# Mutating a minibinder against a Bacteroidota DUF5615 protein

The surface covered by this 74-residue minibinder lay near the C-terminus of its target, a DUF5615 domain-containing protein from Bacteroidota. It took in an exposed β-strand, the loop leading into it and a neighbouring helix. All structures and binding outcomes described here were computed, and none came from an experiment.

Target sequence: MKLLFDQNISHRILNFLVEEYSSSSTVKQENLMNASDKEIWEYAKGNSYTIITQDADFNDLNSFYGFPPKIIWLRAGNLTTQAIARLLNDYQKEVKEFIENGKQGCLEILELKR

Starting binder: RKLKLLYKGNDMEIFKTDNGIMAEFPKGDLKVYFHFDENGELTILIAYRTKPSEETKKLIEEKLKEFLKFVESQ

Here is the predicted structure of the unmutated complex.
């Protein structure tokens, strides 16, 4: 699976991901830190990445332009880099099914504390 | 392999997953996972083409509550 982590997620996340995500990258690693959200969007589309984000900006692009690229929107508050990786590793089967599904363009992941 | 069907209605089907349940809607453009850890903390995954309406969110919440009551009674 090829994920592209947005500019607000540390490139160190690549050190915590399972093998199933070994083709993944970050905006920093792709030298896109000065790129606009739309430019990152087009890069992900052209390189078959699924964008990982913690805010609404890429979800808004998905709503306006559709997919590809697909968006995974982490709505679990201020997650640490390791907590983001843990979520993605724990739900790798659900992420894989989402990425492979031709009818769905956005996956929202919410953690609810009691 | 095929997931175990727990509930089939006109509005959605509910299946057992390794860590919880999954609700799938008839058009195949909305899927919701409810996964619980050992402490009862909930993770929700919502896969869609178009963001679900507030009415659809309420329906999902109602069915989750009904299912949780059923599971607790077993």
């Amino acid at each position: 699976m090829k994920l592209l982590f947005d500019q607000n997620i540390s490139h160190r996340i690549l050190n915590f991901l399972v093998e199933e995500y070994s083709s993944s990258s970050t905006v920093k690693q792709e030298n896109l830190m000065n790129a606009s959200d739309k430019e990152i969007w087009e890069y992900a589309k052209g390189n078959s990445y699924t964008i990982i984000t913690q805010d609404a900006d890429f979800n808004d692009l998905n709503s306006f332009y559709g997919f590809p690229p697909k968006i995974i929107w982490l709505r679990a508050g201020n997650l640490t880099t390791q907590a983001i990786a843990r979520l993605l590793n724990d739900y790798q089967k659900e992420v894989k099914e989402f990425i492979e599904n031709g009818k769905q363009g956005c996956l929202e992941i919410l953690e609810l504390k009691r | 392999r095929k997931l175990k069907l727990l509930y089939k209605g006109n509005d959605m089907e509910i299946f057992k997953t390794d860590n919880g349940i999954m609700a799938e809607f008839p058009k195949g453009d909305l899927k919701v996972y409810f996964h619980f850890d050992e402490n009862g903390e909930l993770t929700i995954l919502i896969a869609y083409r178009t963001k679900p309406s507030e009415e659809t969110k309420k329906l999902i919440e109602e069915k989750l509550k009904e299912f949780l009551k059923f599971v607790e009674s077993q």

The binder's fifth strand, from Leu42 to Tyr48, paired with the target strand through backbone hydrogen bonds, while its Tyr33 and His35 rested against the target helix. In each round, a script mutated the current lead, meaning the best design so far, and the variant was compared with it.

## Round 1: Leu5Lys, Thr43Val and Ala47Arg

In the starting binder, Leu5 had no steady target contact, Thr43 lay against the target's Tyr91, and Ala47 against its Gln104. With all three mutated, computed binding went down, and the variant was dropped.

Lys5 stayed clear of the target, and Val43 kept the Tyr91 contact. Arg47 formed a salt bridge with the target's Glu97, hydrogen-bonded to Gln104 and pressed against Phe98 and Leu107, while the binder's Tyr33 lost its hydrogen bond to Glu97. Placing a charge beside hydrophobic residues may have been costly, though no single mutation could be blamed.

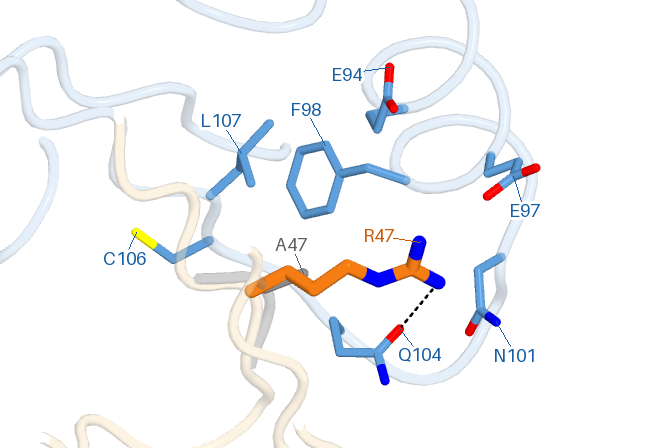
Ala47Arg near the target's Glu97, Phe98, Gln104 and Leu107, with the old side chain gray, the new one orange and target residues blue. Dashes in these pictures mark polar contacts in a single prediction; the text counts only contacts that most of the models share.

## Round 2: Asp29Val

Asp29, in a binder loop, only brushed the target's Lys103 and Gln104. Replacing it with valine left predicted binding about the same, so the lead stood. Val29 grazed Gln104 alone, suggesting that the acidic side chain had contributed little.

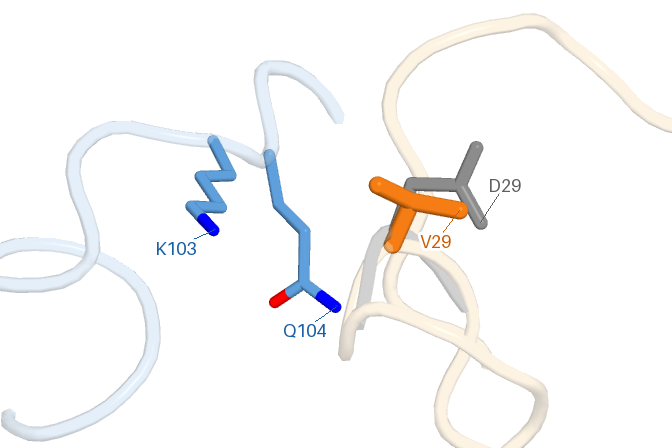
Asp29Val beside the target's Lys103 and Gln104.

## Round 3: Glu41Val

Glu41, at the start of the binder's pairing strand, made slight contact with the target's Leu112 and Lys113. The valine variant was level with the lead by the score and was not kept. Val41 settled against the target's Glu111, but this peripheral contact apparently added little.

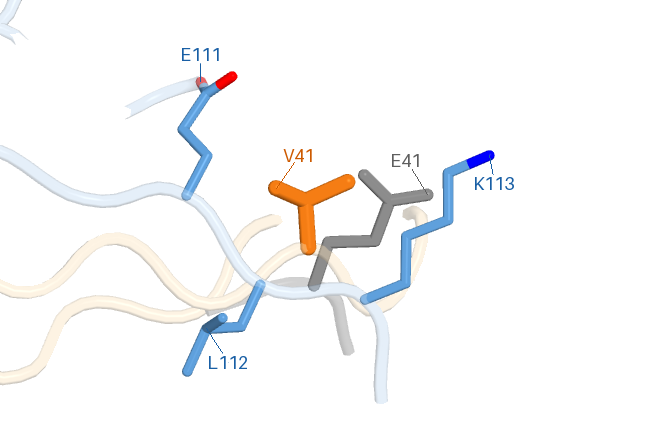
Glu41Val with the target's Glu111, Leu112 and Lys113.

## Round 4: Leu3Arg, Lys16Arg and Lys31Thr

Neither Leu3 nor Lys16 touched the target consistently, and Lys31, on the binder's fourth strand, skimmed the target's Glu97 and Gln104. The triple mutant was expected to be a stronger binder and became the current lead.

Arg3 formed a salt bridge with the target's Glu97, Thr31 hydrogen-bonded to Gln104, and Arg16 remained out of contact. Either new interaction could have helped, since arginine complements an acidic surface and a short hydroxyl side chain loses little freedom on bonding. Their contributions were not separated.

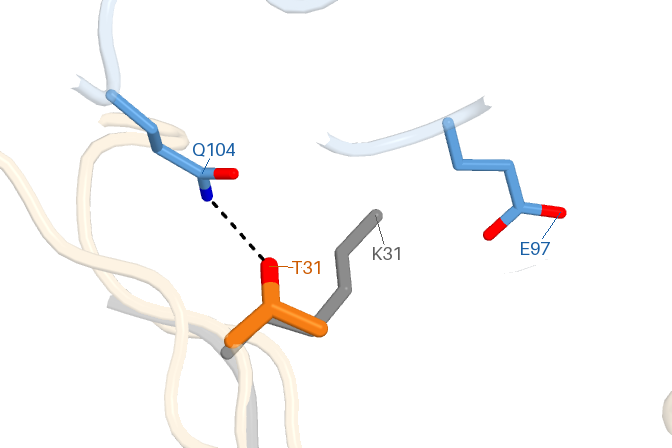
Lys31Thr near the target's Glu97 and Gln104.

## Round 5: Glu24Lys, Leu30Ile and Glu41Lys

The binder's Glu24 had no lasting contact, Leu30 grazed the target's Gln104, and Glu41 now formed a salt bridge with the target's Lys113. Computed binding held steady after the three mutations, and none was retained.

Lys24 and Ile30 behaved like their predecessors. Lys41 paired with the target's Glu111 instead, so one salt bridge may simply have replaced another.

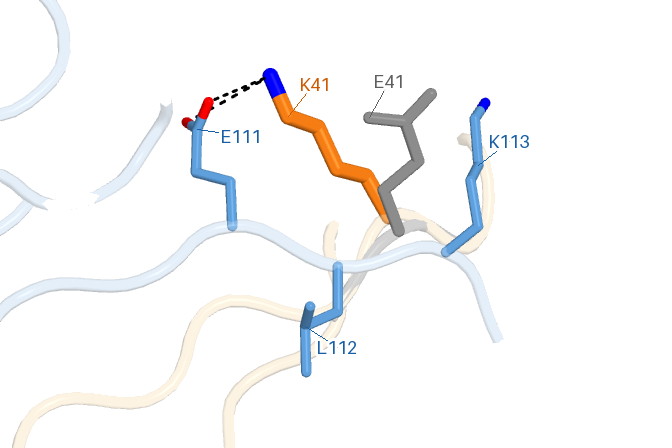
Glu41Lys beside the target's Glu111 and Lys113.

## Round 6: Leu42Ile, Tyr48His and Arg49His

The binder's Leu42 lay against the target's Leu112. Tyr48 rested on the target's Cys106 and Glu108 and hydrogen-bonded to Asn59 and Glu108, while Arg49 contacted Phe67 and Lys103 and bonded to the Lys103 backbone. Together, the mutations were predicted to weaken binding and were discarded.

Strand pairing survived, but Ile42 no longer packed against Leu112, His48 lost the bond to Asn59, and His49 lost the bond to Lys103. The histidines were probably too short to reach those partners, and any of the three losses could have mattered.

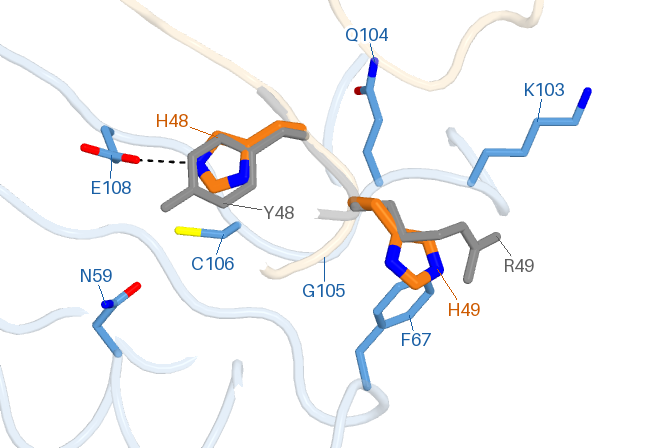
Tyr48His and Arg49His among the target's Asn59, Phe67, Lys103, Cys106 and Glu108.

## Round 7: Glu41Lys

This round reversed only the charge of the binder's Glu41, which was paired with the target's Lys113. By the model, the variant was about as likely to bind, and the lead was unchanged. Lys41 merely skimmed the target's Glu111 and Leu112, so the original salt bridge appeared dispensable.

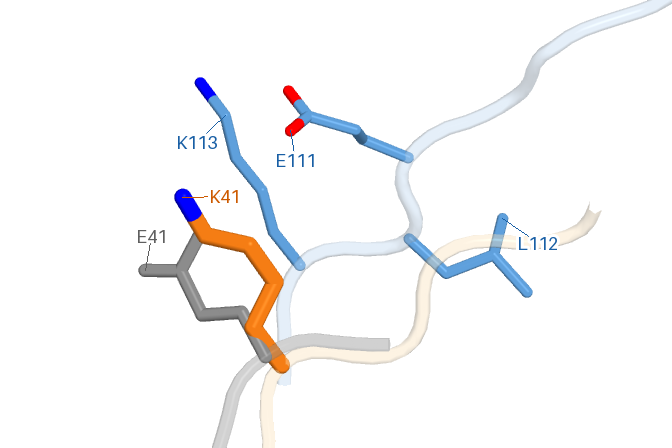
Glu41Lys next to the target's Glu111, Leu112 and Lys113.

## Round 8: Ala47Phe

The binder's Ala47 lightly touched the target's Phe98, Gln104, Cys106 and Leu107. Phenylalanine made no clear difference to computed binding and was not adopted.

The ring packed against Phe98, Gln104 and Leu107, but the binder's Arg3 lost its salt bridge and its Lys27 and Gly28 lost backbone hydrogen bonds. The site evidently had room for a hydrophobic group, although nearby rearrangements may have cancelled any benefit.

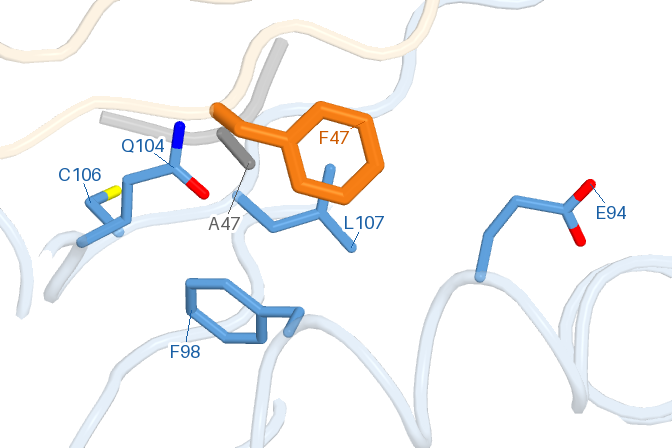
Ala47Phe by the target's Phe98, Gln104 and Leu107.

## Round 9: Glu41Lys, Leu45Glu and Tyr48Leu

In the lead, Glu41 paired with the target's Lys113, Leu45 nestled against its Tyr91 and Ile109, and Tyr48 bonded to its Asn59 and Glu108. This variant was expected to be a far weaker binder and was rejected.

The model could not place it reliably, so its contacts were unknown. Glu41Lys alone had been neutral, pointing to the other two mutations. Glutamate would bring charge into a hydrophobic contact, and leucine lacks tyrosine's ring and hydroxyl.

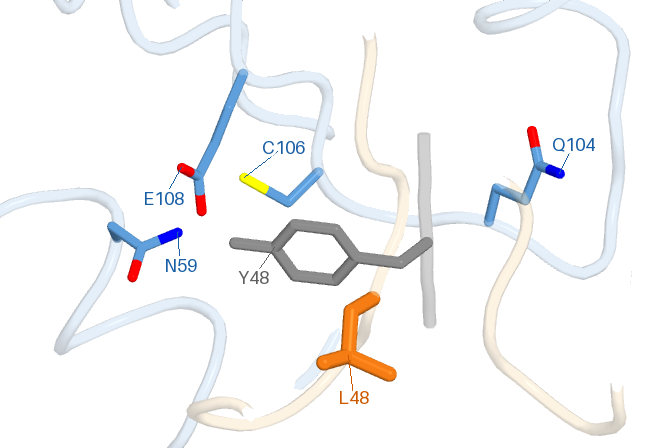
Tyr48Leu, overlaid on the earlier design's pose, near the target's Asn59, Cys106 and Glu108.

## Round 10: Lys27Leu

Lys27, on the binder's third strand, made a backbone hydrogen bond to the target's Lys103. With leucine there, computed binding went up, and this variant became the current lead.

Leu27 itself had no steady target contact. Elsewhere, the binder's Met22 came to rest on the target's Tyr91 and Glu94, while Arg3 lost its salt bridge and Glu24 approached the like-charged Glu97. These mixed changes did not clearly explain the gain, which may have come indirectly from a shift in how the binder sat.

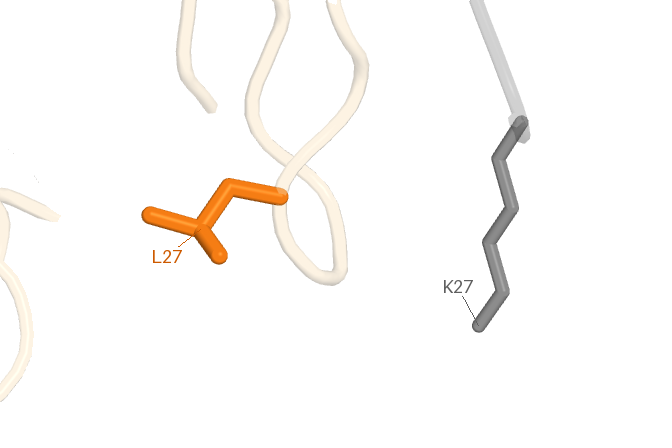
Lys27Leu, with the old binder overlaid on the new pose and no target residue near enough to draw.

## Round 11: Glu41Lys

In the new lead, the binder's Glu41 sat close to the target's Glu111, another negative charge. Switching to lysine left predicted binding essentially unchanged, and glutamate stayed. Lys41 did form a salt bridge with Glu111, but ion pairs at an interface's edge are often screened by water, which could explain the indifference.

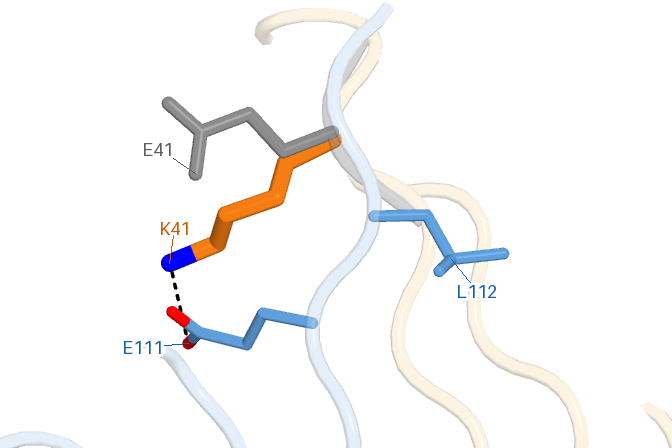
Glu41Lys alongside the target's Glu111 and Leu112.

## Round 12: Tyr7Lys, Glu24Lys and Arg49Lys

The binder's Tyr7 made no steady contact, Glu24 lay near the target's Glu97, and Arg49 now only brushed the target's Asn62, Phe67 and the stretch from Lys103 to Gly105. By the score, the variant was neither superior nor inferior, so it was set aside.

Lys7 stayed out of contact, Lys24 formed a salt bridge with Glu97, and Lys49 remained loosely engaged. Again, a better-matched charge pair came with no net gain.

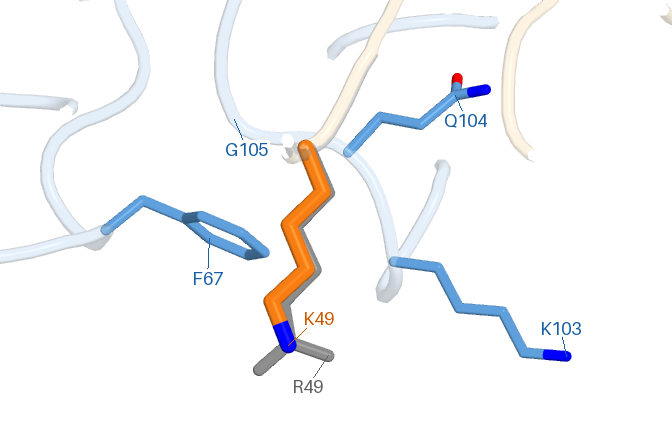
Arg49Lys near the target's Phe67, Lys103, Gln104 and Gly105.

## Round 13: Ala47Asp

The binder's Ala47 made a backbone hydrogen bond to the target's Gln104. Aspartate in its place was predicted to weaken binding, so alanine was kept.

Asp47 lay against the target's Phe98 and Leu107 and hydrogen-bonded to Gln104, which lost its bond to the binder's Thr31. Shielding a charge from water in this hydrophobic site was probably unfavorable. That would fit both the tolerance of phenylalanine and the decline of the variant carrying Arg47.

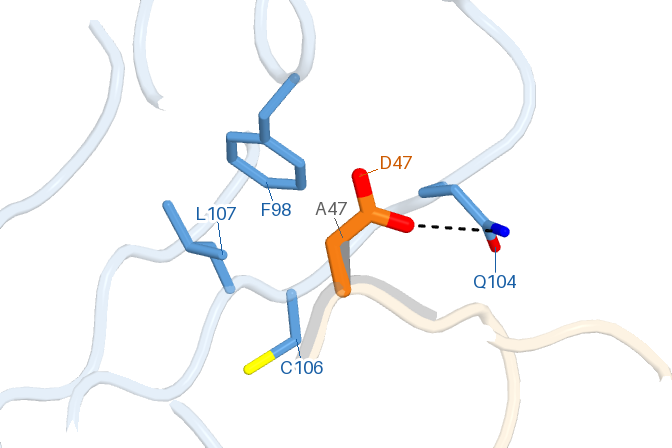
Ala47Asp against the target's Phe98, Gln104 and Leu107.

## Round 14: Tyr48Pro

The binder's Tyr48 paired its backbone with the target's Gly105 and Cys106, packed against Cys106 and Glu108, and hydrogen-bonded to Asn59 and Glu108. With proline, computed binding fell sharply, and the lead stood.

Pro48 retained backbone pairing and the Cys106 contact in the model, but lost Asn59 and Glu108 entirely. Those losses were a likely cause, consistent with the earlier histidine and leucine variants. Proline also lacks an amide hydrogen and fits poorly in strands.

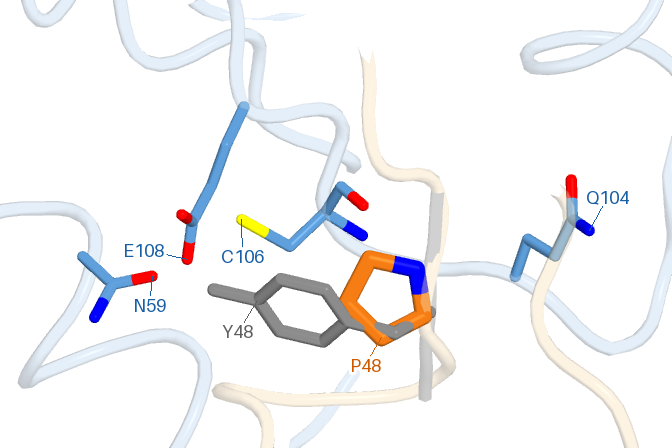
Tyr48Pro with the target's Asn59, Cys106 and Glu108.

## Round 15: Phe36Tyr

Phe36, on the binder's fourth strand, had no persistent target contact. The tyrosine variant was expected to bind about equally well and was not carried forward. Its added hydroxyl found no steady partner on the target.

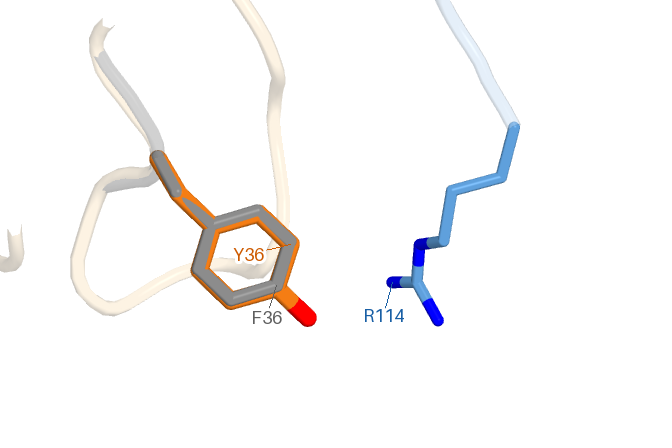
Phe36Tyr and the target's Arg114.

## Round 16: Arg49Lys

The binder's Arg49, lightly touching the target's Asn62, Phe67 and Lys103 to Gly105, was now mutated alone. Predicted binding hardly moved, and arginine remained. Lys49 grazed the same residues except Asn62, suggesting that either long, basic side chain would serve.

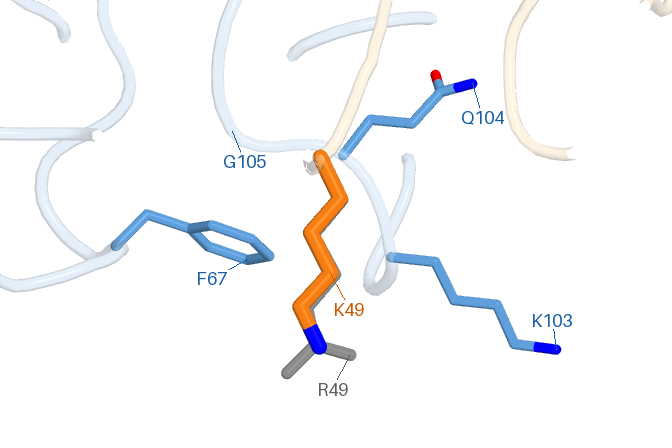
Arg49Lys beside the target's Phe67, Lys103, Gln104 and Gly105.

## Round 17: Ile44Trp, Leu45Tyr and Tyr48Leu

On the binder's pairing strand, Ile44 bonded through its backbone to the target's Leu110 and packed against it. Leu45 contacted the target's Tyr91 and Ile109, and Tyr48 held its Asn59 and Glu108. The variant was far less likely to bind, by the model, and was discarded.

No trustworthy binding pose emerged. Two bulky rings may have crowded the paired strands, and leucine could not supply tyrosine's side-chain hydrogen bonds, but these effects could not be told apart.

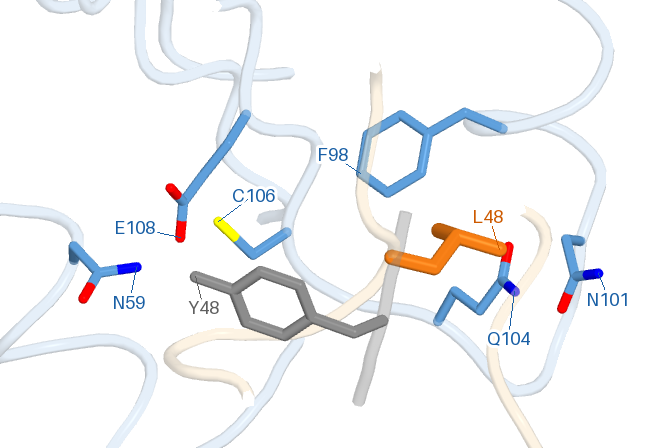
Tyr48Leu, superimposed on the earlier design's pose, near the target's Asn59, Cys106 and Glu108.

## The final design

The best design was the lead from round 10, carrying Leu3Arg, Lys16Arg, Lys27Leu and Lys31Thr. It was expected to be a much stronger binder than the starting design, and its interface was modelled with confidence.

Final binder: RKRKLLYKGNDMEIFRTDNGIMAEFPLGDLTVYFHFDENGELTILIAYRTKPSEETKKLIEEKLKEFLKFVESQ

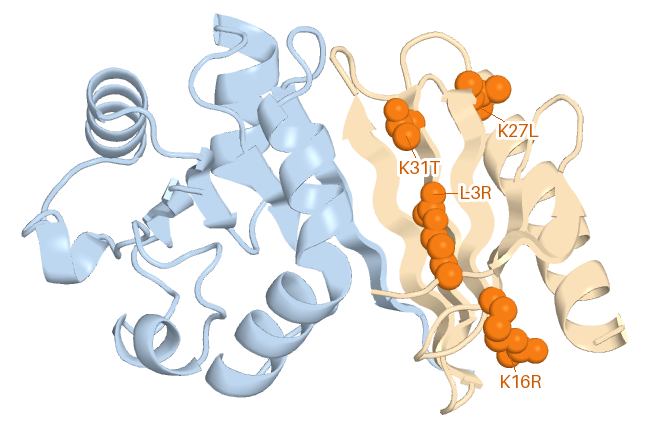
The final complex, with the target pale blue, the binder pale orange and side chains that differ from the start shown as orange spheres.

## What this target wants from a binder

The predictions favored an intact binder strand from position 42 to 48, paired with the target from Gly105 to Leu112. Tyrosine at 48, reaching the target's Asn59 and Glu108, had the clearest support, as every variant replacing it lowered computed binding. Aliphatic Leu42, Ile44 and Leu45 matched the target's Leu112, Leu110 and Tyr91/Ile109, respectively, although they were only mutated in combinations. Position 47 suited an uncharged residue, either alanine or phenylalanine.

Around that strand, the binder's Met22, Tyr33, His35 and Thr43 covered the target helix at Tyr91, Glu94 and Glu97, its Arg1 paired with Glu94, and its Thr31 bonded to Gln104. Leucine was favored over lysine at 27, despite making no steady contact.

The predictions argued against charge at 47 and proline at 48 and, less directly, against charge at 45 or bulky rings at 44 and 45. Changing peripheral charges at binder positions 24, 29 and 41 brought no predicted gain, even when new salt bridges formed.